The target is a barstar family protein from Gammaproteobacteria: MNKYTIDCVDFETELDFWNGYLAIVEPDGSEFFGKNLDAFWDALSAGGPGYPGDESSVIEVVNTETIRRFRDGNFYRALIKVAEDLNSEPFSSVRLVIR

The starting design is a 64-residue minibinder: GKIKYLIREREKKGYLIIHIFKIEVDDETGKERILYAIRFIFEKDKKGNFKLIKINLIDYDSLR

The binder's four strands face a site where target helix residues, including Trp41, Asp42 and Ala46, are flanked by loops carrying Phe32, Gly47, Pro49 and Phe91. All structures and binding effects here are computed, not observed. Every mutation is in the binder, and each candidate is compared with the baseline, the best design so far.

With I17E, I34T and R39F together, the complex is predicted to be less stable. The model cannot place this candidate reliably. In the baseline, Ile17 touches target Ala46, Ile34 covers target Phe32 and Pro49, and Arg39 forms a salt bridge with target Asp42 and a hydrogen bond with Ser45. Disrupting both hydrophobic and polar pairings probably explains the loss, though no single mutation can be blamed.

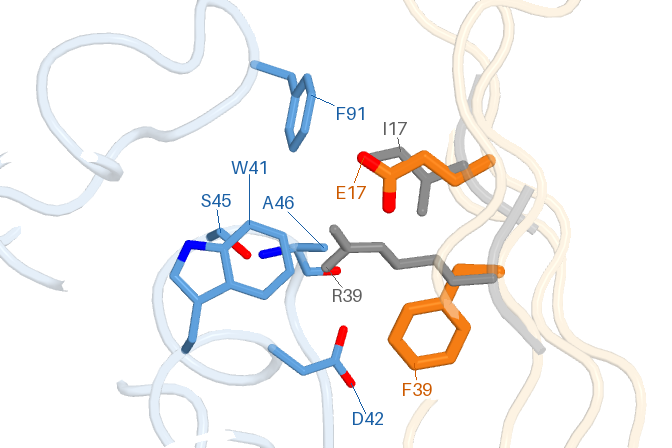
R39F and I17E overlaid on the baseline pose near target Trp41, Asp42, Ser45, Ala46 and Phe91, with old side chains gray, new ones orange and target residues blue. The close-ups each come from a single predicted structure, whose polar contacts are dashed; the text follows the consensus of the predictions, so the two can differ.

L63Y makes little difference to predicted binding. Neither leucine nor tyrosine holds a steady target contact from this loop position. Elsewhere, binder Lys12 gains a hydrogen bond to target Tyr51, without evident benefit.

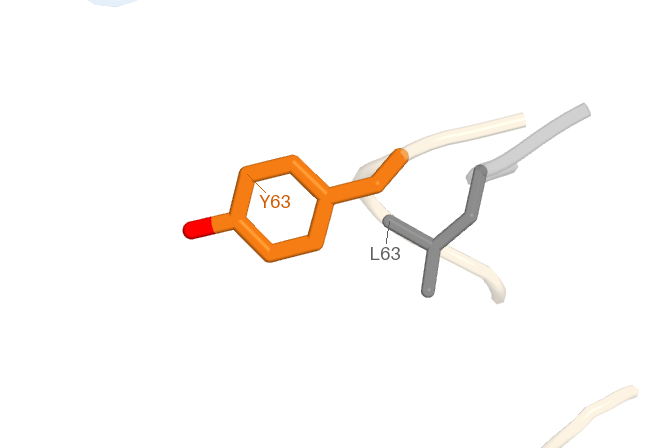
L63Y, with no target residue near enough to draw.

For the candidate carrying K54S and D59Y, computed affinity holds steady. On strand 4, Ser54 gives up the lysine's salt bridge to target Glu89, while Tyr59 makes a backbone hydrogen bond to target Asn36. The changes may offset each other, or both may be minor.

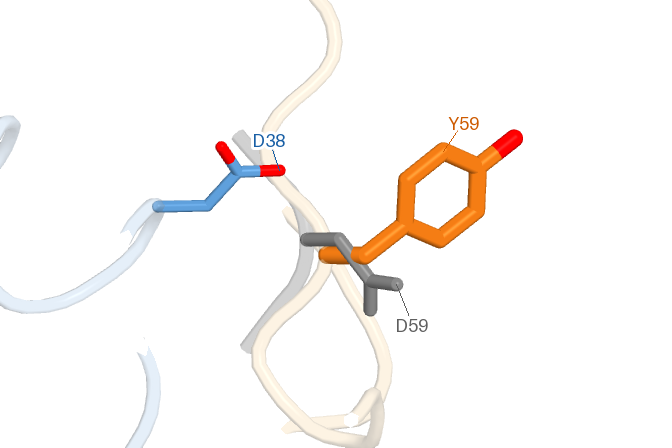
D59Y beside target Asp38.

I17F brings no real departure from the baseline in predicted affinity. The larger ring on strand 2 keeps contact with target Ala46 and reaches Phe91, but binder Arg10 loses its hold on target Gly47. The extra bulk seems to redistribute contacts without a net gain.

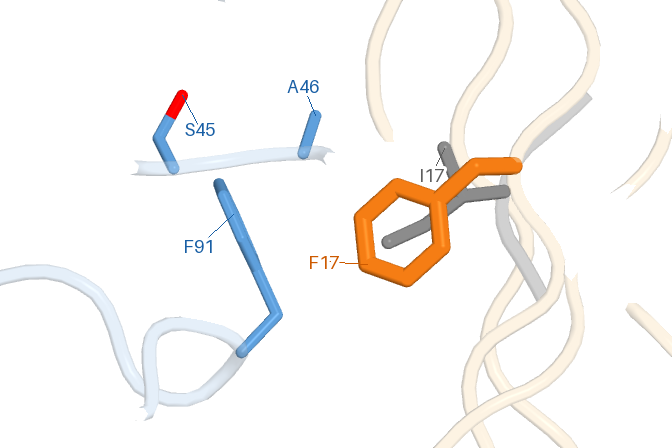
I17F among target Ser45, Ala46 and Phe91.

If the binder acquires Y15I, I34A and I58V, the complex is expected to be less stable. No dependable binding arrangement emerges. All three mutations shrink side chains that lie against the target: Tyr15 against Pro90 and Phe91, Ile34 against Phe32 and Pro49, and Ile58 against Trp41 and Asp42. Together they may remove too much nonpolar surface.

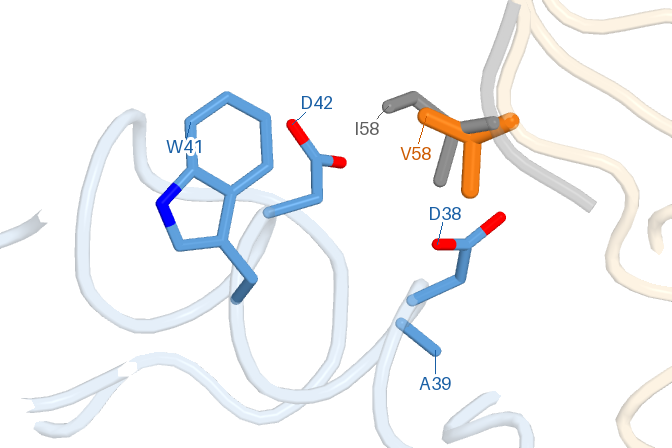
I58V overlaid on the baseline pose near target Asp38, Ala39, Trp41 and Asp42.

R33K is a neutral change for modelled binding. Arg33, on strand 3, only grazes target Phe32, and lysine keeps the positive charge with no lasting contact, so there is little to lose.

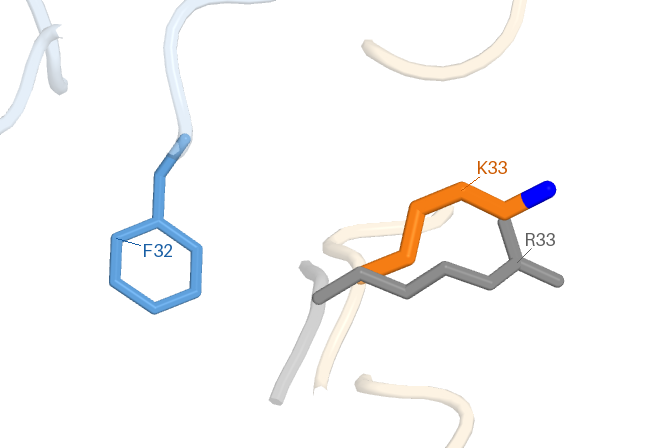
R33K near target Phe32.

With I41F and Y60I, predicted affinity declines. The binder's position on the target becomes uncertain. Ile41 originally meets target Phe91, while Tyr60 lies against target Ala39 and Pro49 and hydrogen-bonds to Asp42. Phenylalanine might crowd the first site, and isoleucine lacks the hydroxyl used at the second, but their effects cannot be separated.

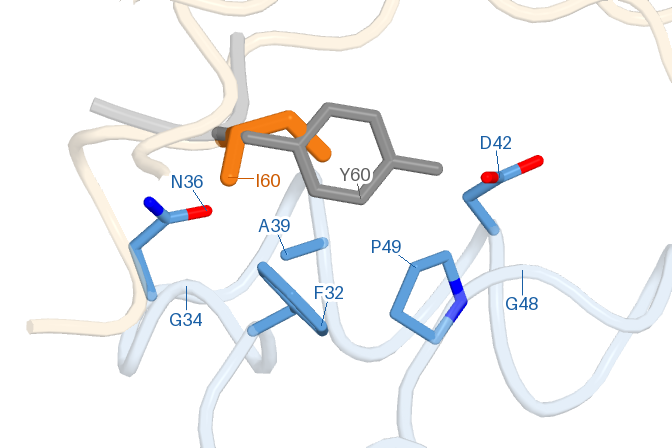
Y60I overlaid on the baseline pose near target Ala39, Asp42 and Pro49.

Y15V leaves computed affinity about level with the baseline. Valine still touches target Pro90 and Phe91, and binder Arg10 and Lys12 move against Phe91 as Lys13 withdraws. This strand 2 position apparently tolerates a smaller hydrophobic residue.

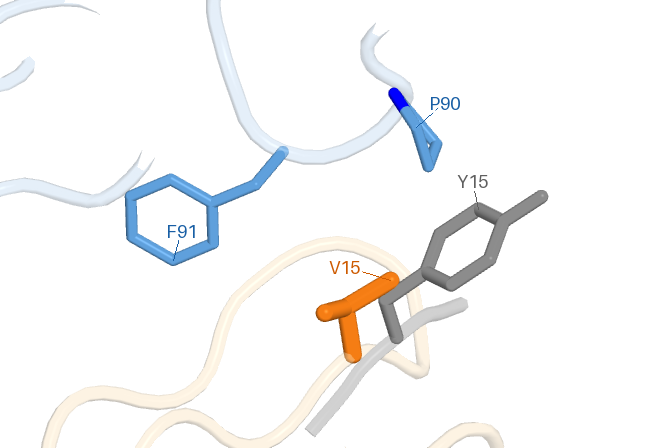
Y15V beside target Pro90 and Phe91.

Given R8W and R10M, the complex is predicted to be more stable. Both strand 1 arginines had hydrogen-bonded to the backbone of target Gly47, and Arg10 also paired with target Asp54. Now Trp8 rests against target Gly48 and Pro49, Met10 meets Gly47 and Tyr51, and binder Lys12 gains a hydrogen bond to Tyr51. Glycine-rich loops leave their backbone accessible, and covering this one with nonpolar groups may outweigh the lost polar bonds. The pair enters the baseline.

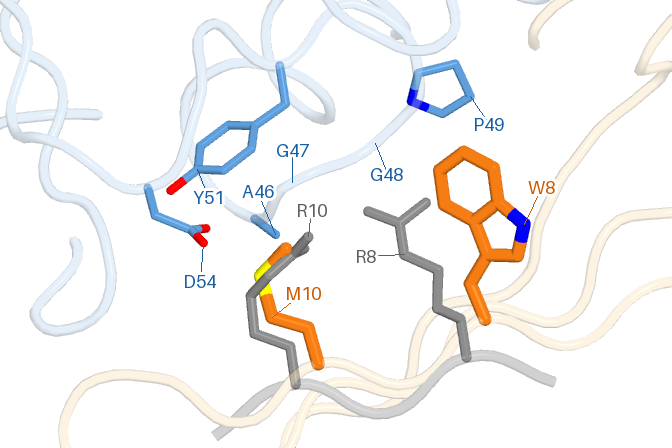
R10M and R8W along target Gly47, Gly48, Pro49, Tyr51 and Asp54.

Combining W8Q, K12M and I17F is a loss for predicted binding. Gln8 trades the tryptophan's packing for a hydrogen bond to the target Gly47 backbone. Met12 touches target Tyr51 but forfeits the lysine's hydrogen bonds to it and Ser93, while Phe17 keeps the isoleucine's partners. Since I17F was neutral earlier, suspicion falls on the other two.

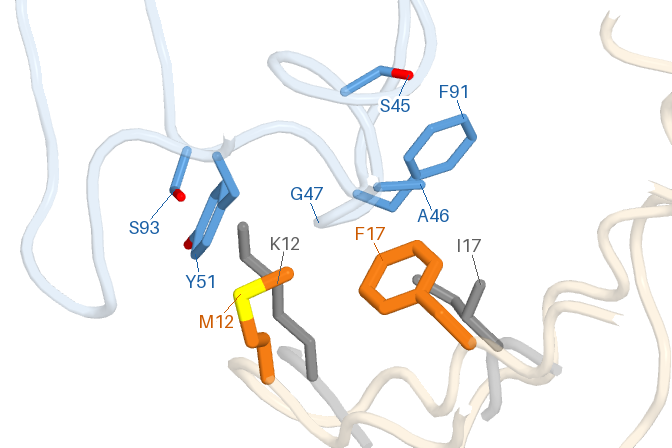
K12M and I17F near target Ala46, Tyr51, Phe91 and Ser93.

For the R64K candidate, modelled affinity falls. The binder's last residue loses its backbone hydrogen bond to target Arg71, binder Asp59 comes close to the like-charged target Asp38, and binder Arg39 leaves target Trp41. The charge is conserved, so a shift in how the binder sits may be responsible.

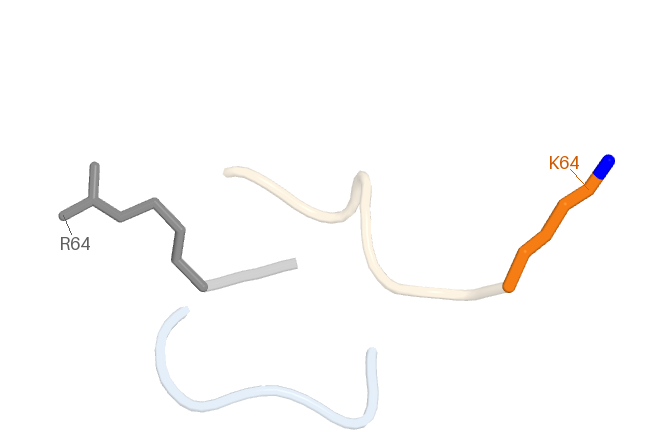
R64K, with the earlier binder overlaid on the new pose and no target residue near enough to draw.

K2R, W8Q and N56H together improve on the baseline in predicted affinity. Position 2 stays clear of the target, Gln8 again bonds to the target Gly47 backbone, and His56 touches target Trp41, as asparagine did. An imidazole may suit that aromatic neighbor, but the credit cannot be divided. Glutamine is at least acceptable at position 8, and all three mutations are carried forward.

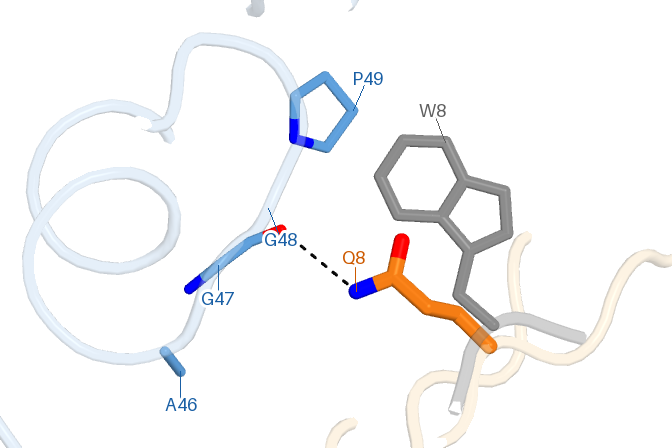
W8Q beside target Ala46, Gly47, Gly48 and Pro49.

Once the binder acquires G1M, the complex is expected to be more stable. Neither residue makes a steady target contact at the amino terminus, so the contacts do not explain the gain. Met1 joins the baseline.

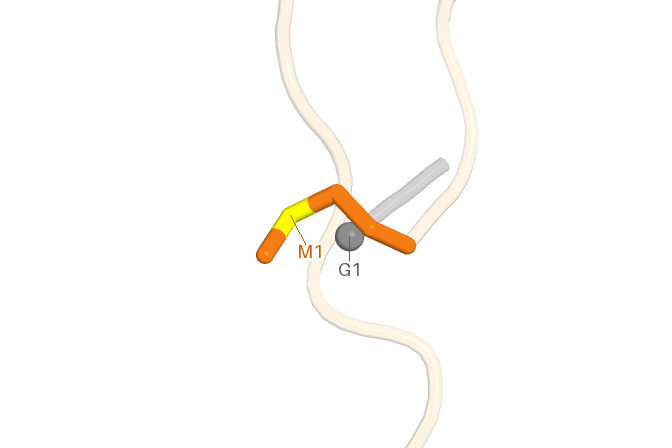
G1M, with no target residue near enough to draw.

K12M on its own is a large loss for computed binding. Lys12 hydrogen-bonds to target Tyr51 and Ser93 and lies against Phe91, whereas methionine offers only nonpolar contact with Ala46 and Tyr51. Its similar length apparently cannot compensate for the missing amino group, which may also explain the earlier decline involving K12M.

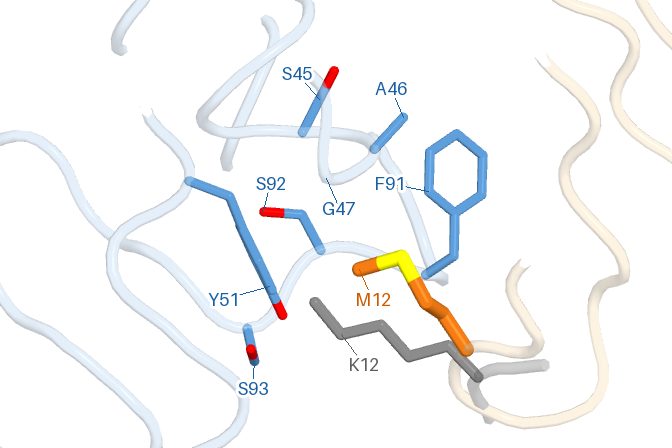
K12M among target Ala46, Tyr51, Phe91 and Ser93.

For the E32N candidate, predicted affinity drops sharply. The model no longer finds a convincing placement. Binder Glu32, on strand 3, lies against target Phe32, and asparagine is both shorter and uncharged. Reach or charge could matter, but this one contact hardly explains so large an effect.

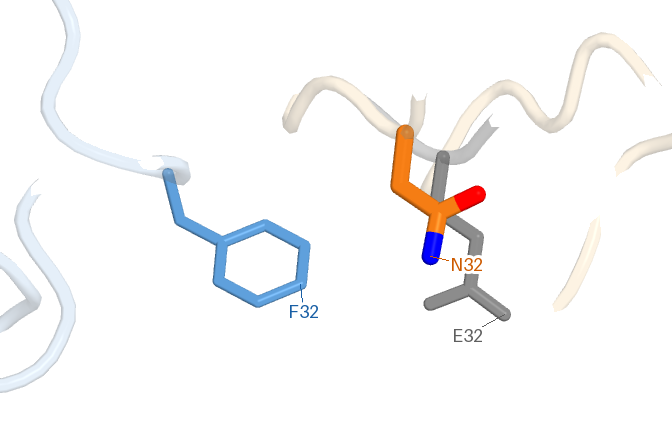
E32N beside target Phe32.

I41T raises modelled affinity above the baseline. Threonine keeps the branched shape and the contact with target Phe91. Binder Arg39 gains a salt bridge to target Glu89, and Met10 reaches target Ala46 as Ile17 leaves it. The smaller strand 3 side chain may let its neighbors settle more favorably, and the mutation is kept.

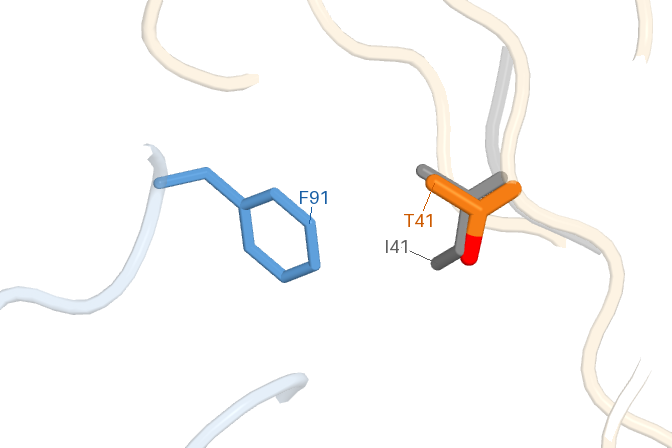
I41T beside target Phe91.

This candidate is the best overall, with a confidently modelled interface and predicted binding far better than at the start. It carries G1M, K2R, R8Q, R10M, I41T and N56H: MRIKYLIQEMEKKGYLIIHIFKIEVDDETGKERILYAIRFTFEKDKKGNFKLIKIHLIDYDSLR

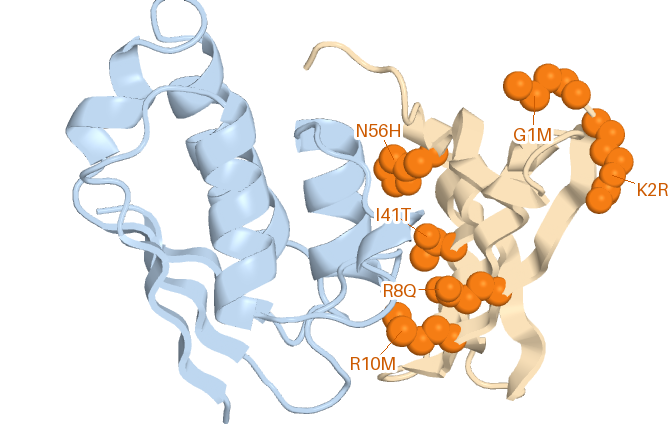
The final complex, with the target pale blue, the binder pale orange and side chains that differ from the start as orange spheres.

For this target, the predictions favor nonpolar coverage combined with well-placed polar groups. The clearest preferences are for binder Lys12, donating hydrogen bonds to target Tyr51 and Ser93, and binder Glu32, lying against target Phe32. Around target Phe91, binder position 41 does better with threonine than isoleucine, while hydrophobic positions 15 and 17 tolerate changes in size. Along target Ala46 and Gly47, the favored design has an uncharged hydrogen-bond donor at position 8 and methionine at 10, although neither was tested alone.

Binder His19, Arg39, His56 and Ile58 cover the helix bearing target Trp41 and Asp42, with Arg39 supplying a positive partner for Asp42 and Glu89. Binder Ile34 and Tyr60 add packing, and Arg64 ends up paired with target Asp38. The predictions argue against methionine at 12, asparagine at 32 and lysine at 64. They also suggest caution in replacing Ile34, Arg39, Ile58 or Tyr60, though that evidence comes only from combined mutations.